# Reading a nanobody interface on an XRE family regulator

The surface this nanobody covers is a small, largely helical patch of a DNA-binding XRE family transcriptional regulator from Bacillaceae. Hydrophobic side chains lie at its centre, with polar and acidic ones around the rim.

Target sequence: MIKMELTNRELTRVLIAEQGKNLKEFAQHINISQTYLTQILNGNRHPSPTVANKIAKGLNQQIKDIFTIENFTNDNRLNKLQQGGVRIAERSN

Starting nanobody: QVQLQESGGGLVQAGGSLRLSCAVSGIIVSDYFMYWYRQAPGKQRELVAIILKNGRTHYADSAKGRFTISRDNTKNTVYLQMDNLKPEDTAVYYCNAQKGRLSYWGQGTQVTVSS

Here is the predicted structure of the unmutated complex.
């Protein structure tokens, strides 16, 4: 199942505040539970593409600008095996 | 090629000021969320300031009232004005551009604040 990960949770909290909304109001605006939104903002849950799109549209952002696909390999060091040889600087996927 | 190049660091006495610059090529800074981060020896890298694509700014509590992030779109450059510097501001300062999975870092510039 494809899950989306916020690329910067603090940025996302700033963007919500720029809408003039607290977390409850924003969650209501995009029709998801406040608990679910809080879990996403804390990094405890990663939403589906559908929910990620609701969040991005509510922030007037493109989904690709604030989300990425959750790490399928969570840690790309196995692909490197020799951790000093190839660096995957600041990328997901 | 995307390059972020920080400059303007150095040694300054407490109470002094420095202006950091981040000259960017290969991307347009106004299309990205632009950040200043800093990292002191033995500490985790921490956020200092954000300038959003629409130009609005956000600051970490340690920077509020003393630091100002700004952007000059004609020079494709982001700045950090640091006033009333304190010894605890001593760190390597990094410029960062993010958009989704894309994240580009500069090499960092050293700021040392002596008491």

Numbering is sequential along each chain and follows no antibody scheme. All structures and outcomes here come from prediction, with no affinity measured.

At the start, the binder's F33 and L52 cover the target's L11, V14, L15 and I66, while its Y35 and Q98 hydrogen-bond to the target's N8. Binder residues K53 and R56 form salt bridges with target residues D65 and E18, respectively. Each trial modifies the best design so far, called the baseline.

## 1. R56S and Q98F

What happens with R56S in CDR2 and Q98F in CDR3?

Result: The variant underperforms badly in silico. In the baseline, R56 pairs with the target's E18 and Q98 hydrogen-bonds to its N8. Serine has no charge and phenylalanine no polar group, but the variant has no reliable pose to show which change matters.

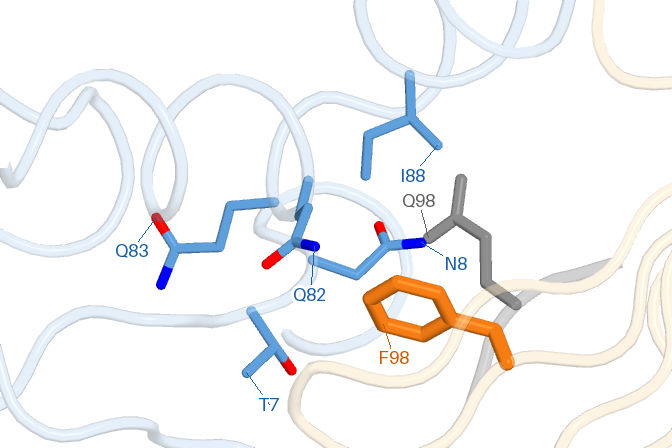
Q98F near the target's T7 and N8, with the old side chain gray, the new one orange and target residues blue. Throughout, dashed lines are the polar contacts of just the one model drawn; the text follows the consensus of the predictions, so the two can differ.

## 2. G100E

How does G100E in CDR3 fare?

Result: It is predicted to bind more weakly, and its placement is uncertain. G100 forms a backbone-to-backbone hydrogen bond with the target's D65. Such a close approach may leave little room for a side chain.

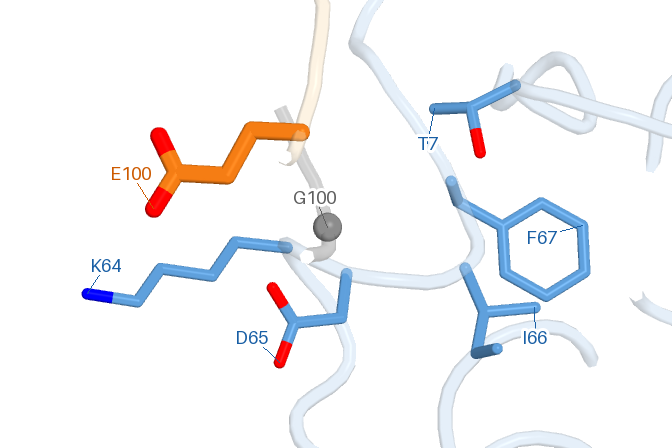
G100E beside the target's K64, D65 and I66.

## 3. L52Y and H58Y

What do L52Y and H58Y, both in CDR2, change?

Result: Predicted binding is much weaker. L52 rests on the target's V14 and L15, and H58 on V14. Two tyrosines could crowd this helix face, though no dependable pose confirms it.

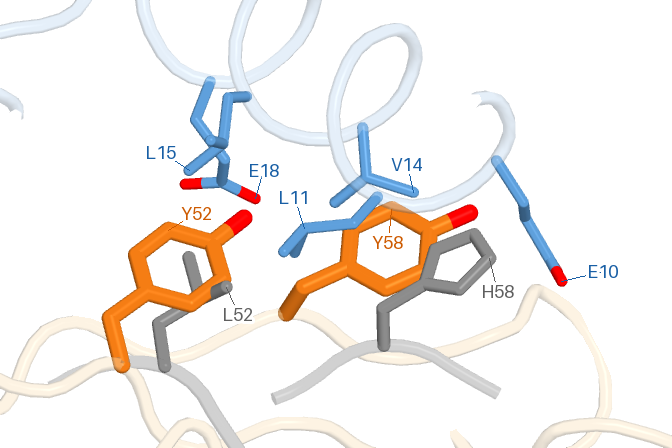
L52Y and H58Y with the target's V14, L15 and E18.

## 4. L52F and R56N

What about L52F with R56N in the same loop?

Result: This pair underperforms by a wide margin in silico. A rigid ring replaces the leucine lying on the target's V14 and L15, and a neutral amide replaces the arginine paired with its E18. The model cannot place the variant confidently, and neither substitution is isolated.

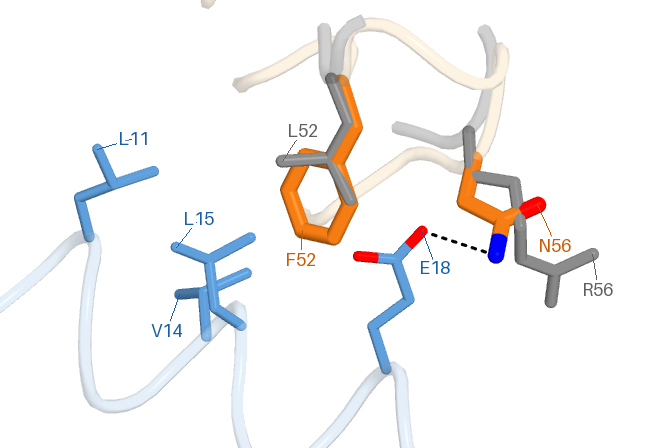
L52F and R56N near the target's V14, L15 and E18.

## 5. F33I and L52I

How does F33I in CDR1 combine with L52I in CDR2?

Result: The design is predicted to bind far more weakly, with no trustworthy pose. F33 covers the target's L11, L15 and I66, and L52 its V14 and L15. Both replacements are still hydrophobic, which suggests that shape matters too: isoleucine branches close to the backbone and has no ring.

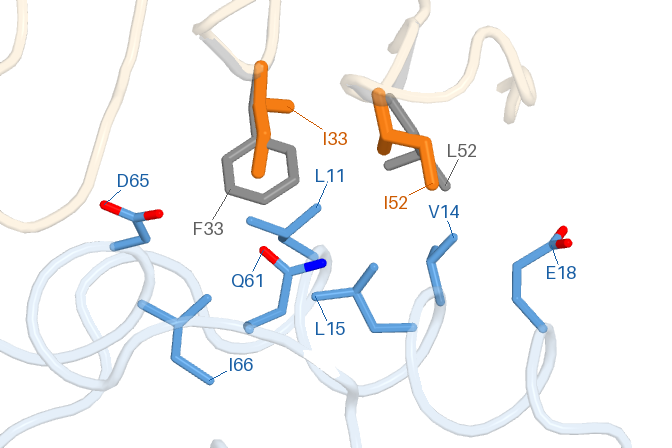
F33I and L52I laid onto the earlier design's pose, with the target's L11, V14, L15 and I66.

## 6. Y35H and G100L

What follows from Y35H in CDR1 and G100L in CDR3?

Result: The variant underperforms in silico. Y35 packs against and hydrogen-bonds to the target's N8, and histidine has a shorter reach. Leucine adds bulk where G100 meets the backbone of the target's D65. With the pose unresolved, either could be responsible.

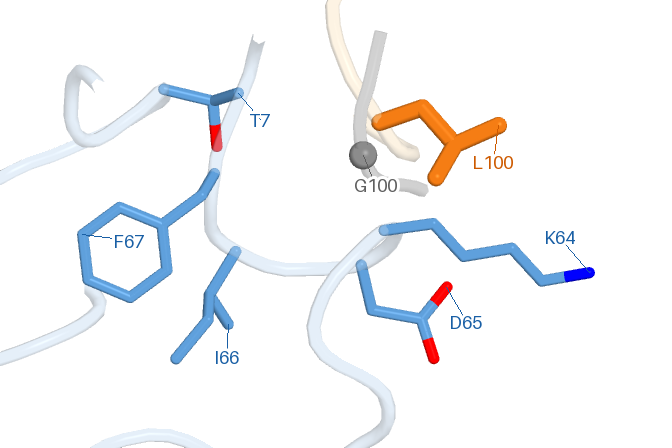
G100L near the target's T7, K64 and D65.

## 7. G100R

What does G100R do in CDR3?

Result: Binding is predicted to be much weaker, and no clear pose emerges. Arginine might seem a natural partner for the target's D65, but glycine's bond is to that residue's backbone. Since both charges lose here, size or backbone geometry is the likelier problem.

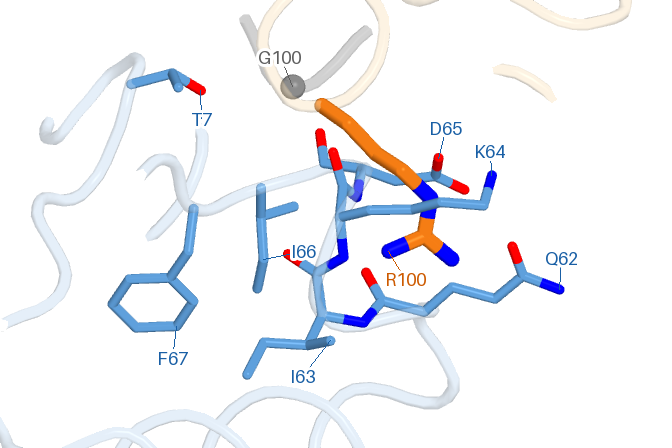
G100R laid onto the earlier design's pose, beside the target's K64, D65 and I66.

## 8. K53L and R56N

How do K53L and R56N in CDR2 compare with the baseline?

Result: The pair outperforms it in silico, and both substitutions carry forward. The pose shifts. K53 had a salt bridge to the target's D65 and a hydrogen bond to its Q61, whereas L53 only grazes Q61. N56 still packs against the target's E18, with a hydrogen bond replacing the salt bridge.

The contacts do not explain the gain, but these two salt bridges are evidently dispensable in the model. R56N also appeared in trial 4, so that loss may owe more to L52F.

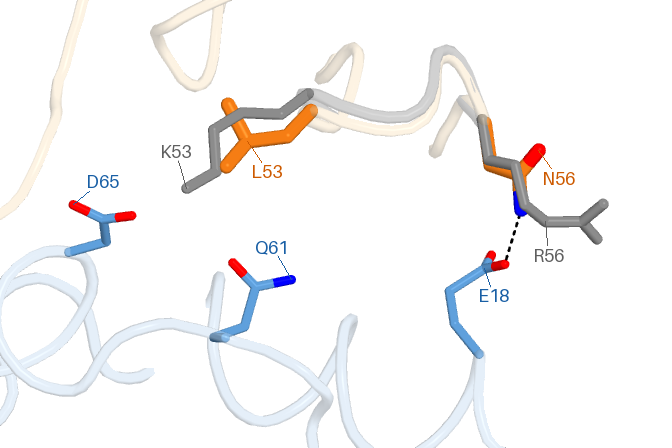
R56N and K53L with the target's E18, Q61 and D65, the old binder laid onto the new pose.

## 9. L52K and T57L

What is the effect of L52K and T57L in CDR2?

Result: The variant falls far below the baseline in silico and lacks a reliable pose. L52 now lies against the target's V14, L15 and E18, while T57 has no lasting contact. Lysine could pair with E18, but plausibly fits the hydrophobic neighbours poorly.

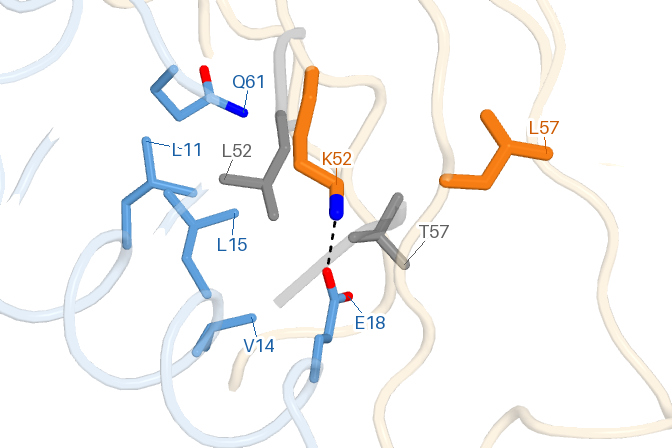
L52K and T57L near the target's V14, L15 and E18.

## 10. Y104L

Does Y104L in CDR3 make a difference?

Result: Yes, it is predicted to bind more weakly. Neither side chain touches the target consistently. The pose shifts and the binder's W105 gains contact with the target's G84, which does not explain the loss. An indirect effect on loop shape is possible.

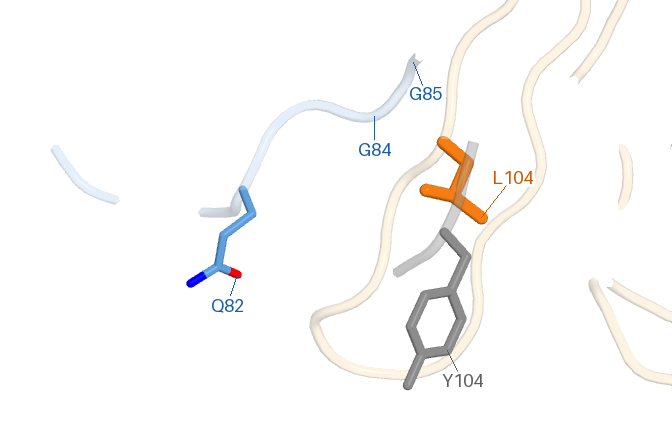
Y104L with the target's Q82, G84 and G85.

## 11. K99R

What comes of K99R in CDR3?

Result: The design is predicted to bind more tightly and becomes the baseline. Both side chains pack against the target's D65 and sit near the like charge of its K64, but arginine adds a salt bridge to D65. Its broad guanidinium group probably reaches the carboxylate better. The pose also shifts, bringing the binder's I50 onto the target's V14.

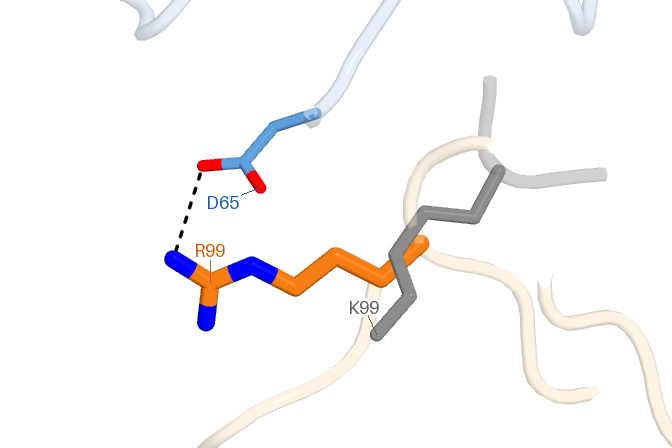
K99R beside the target's D65.

## 12. F33Y and G100S

How do F33Y in CDR1 and G100S in CDR3 perform?

Result: Together they underperform heavily in silico. Y33 keeps contact with the target's L11 and hydrogen-bonds to Q61, but leaves I66. S100 bonds to the backbone of the target's K64 in place of glycine's bond to D65. In the shifted pose, the binder's I50 leaves V14 and its R99 moves away from K64. The new hydrogen bonds apparently do not repay the lost contacts.

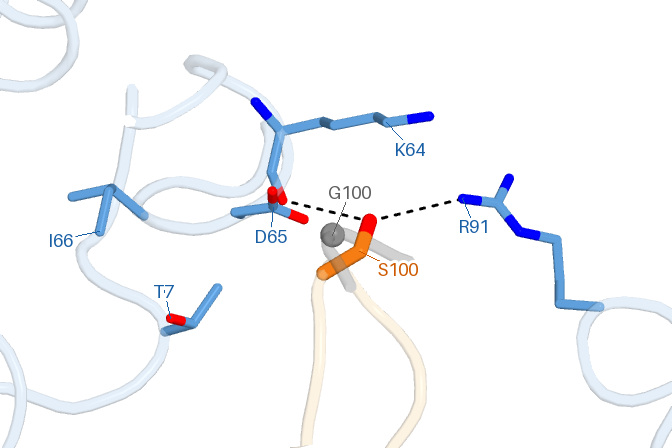
G100S with the target's K64, D65 and I66.

## 13. Y35L and S103N

What happens with Y35L in CDR1 and S103N in CDR3?

Result: Predicted binding is tighter, and both join the baseline. L35 gives up tyrosine's hydrogen bond and only brushes the target's N8. Position 103 has no stable contact before or after.

The benefit may come from the shifted pose, in which the binder's F33 gains the target's L15, Q98 packs against N8, and the G100 backbone bonds to T7. Neither substitution can be credited alone.

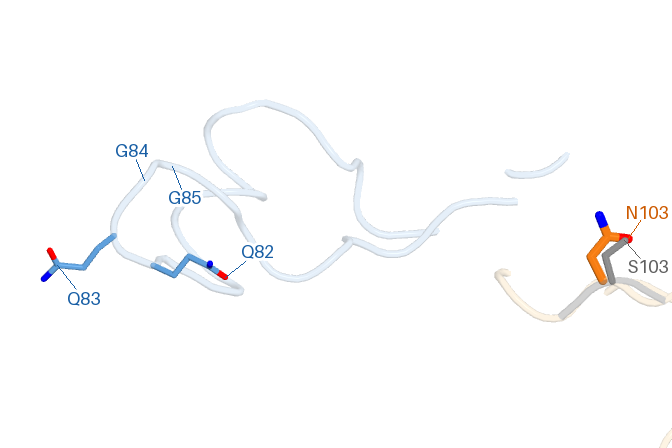
S103N near the target's Q82, Q83 and G84.

## 14. Q98L

Where does Q98L in CDR3 leave the design?

Result: It performs about equally in silico, so the baseline keeps glutamine. The pose shifts, and leucine retains the packing against the target's N8 without the hydrogen bond. That bond therefore seems to add little, or to be offset.

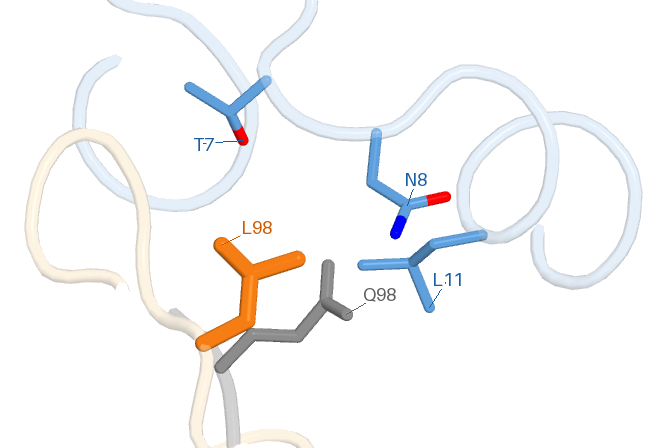
Q98L with the target's T7, N8 and L11.

## 15. N56L and G100A

What do N56L in CDR2 and G100A in CDR3 bring?

Result: The variant is predicted to bind far more weakly. L56 cannot make asparagine's hydrogen bond and scarcely reaches the target's E18. A100 loses glycine's backbone bonds to the target's T7 and D65, only skimming them and nearby K64 and F67. Both losses may contribute.

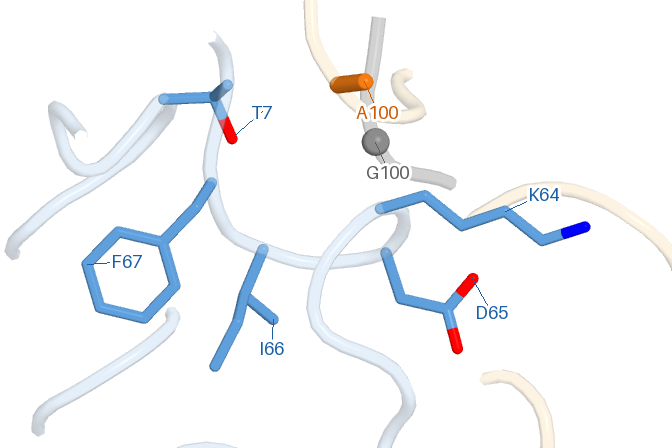
G100A near the target's T7, K64, D65 and F67.

## 16. T57M and G100A

And if G100A is paired with T57M in CDR2?

Result: This design also underperforms greatly in silico. M57 loses threonine's marginal contact with the target's E18. A100 keeps the backbone bond to the target's D65 but loses the one to T7. Alanine is not tested alone, yet the pattern suggests that even a methyl group is unwelcome here.

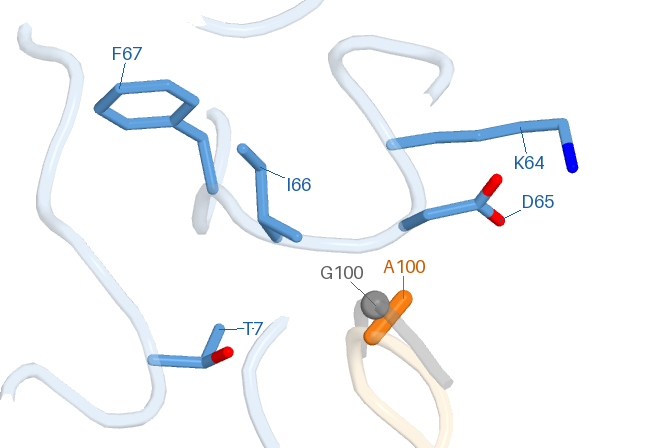
G100A with the target's T7, D65 and I66.

## 17. F33W and Q98H

How does the design respond to F33W in CDR1 and Q98H in CDR3?

Result: It outperforms the baseline in silico, and both substitutions are kept. In a shifted pose, W33 retains phenylalanine's contacts with the target's L11, L15 and I66 and extends to Q61 and D65. H98 packs against the target's T7 and N8, and the hydrogen bond moves from N8 to T7. Broader coverage by the two rings is a plausible cause, though their shares are unknown.

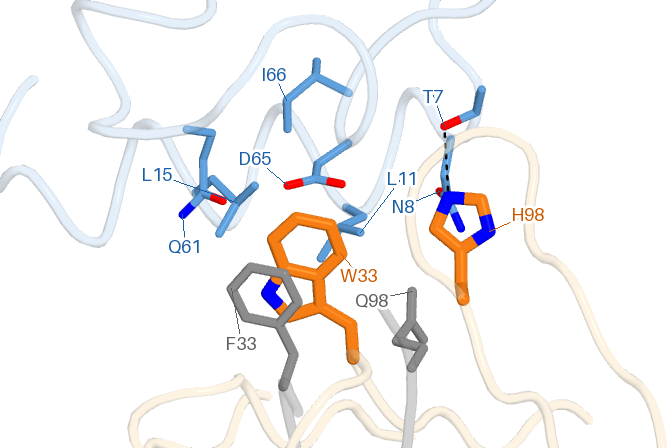
F33W and Q98H with the target's T7, N8, L11, L15, Q61, D65 and I66.

## 18. R99W and N103E

What is the outcome of R99W and N103E in CDR3?

Result: Much weaker binding is predicted, with no dependable pose. Tryptophan cannot make R99's salt bridge to the target's D65. Glutamate puts a negative charge where N103 lightly touches the target's acidic E90. Either change could hurt.

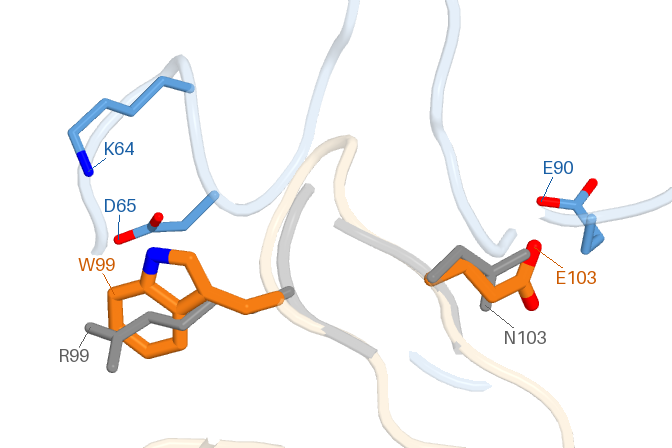
R99W and N103E laid onto the earlier design's pose, with the target's K64, D65 and E90.

## What this target wants from a binder

The best design comes from trial 17 and carries F33W, Y35L, K53L, R56N, Q98H, K99R and S103N. It far outperforms the start in silico, and its interface is predicted with confidence.

Final nanobody: QVQLQESGGGLVQAGGSLRLSCAVSGIIVSDYWMLWYRQAPGKQRELVAIILLNGNTHYADSAKGRFTISRDNTKNTVYLQMDNLKPEDTAVYYCNAHRGRLNYWGQGTQVTVSS

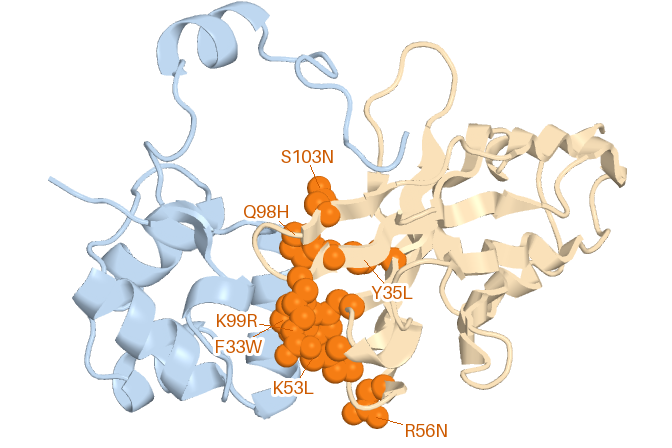
The whole final complex, with the target pale blue, the binder pale orange and side chains that differ from the start as orange spheres.

At the centre, the predictions favor a large aromatic at binder position 33, covering the target's L11, L15 and I66, with aliphatic I50 and L52 along the L11, V14 and L15 helix face. Every variant replacing L52 loses, although each has a second substitution.

At the rim, they favor polar partners: the binder's N56 and H58 hydrogen-bond to the target's E18, H98 to T7, and framework Y37 to N8. The target's D65 takes a salt bridge from arginine at 99 and a backbone bond from glycine at 100. The binder's L47, R101 and W105 add packing against the target's E10, T68 and E90, respectively.

The predictions argue against any side chain tried at 100, against changing the leucine at 52, and against swapping Y104 for leucine despite its lack of steady contact. They appear to reward close fit more than added charge, with positions 53 and 56 doing well without their salt bridges.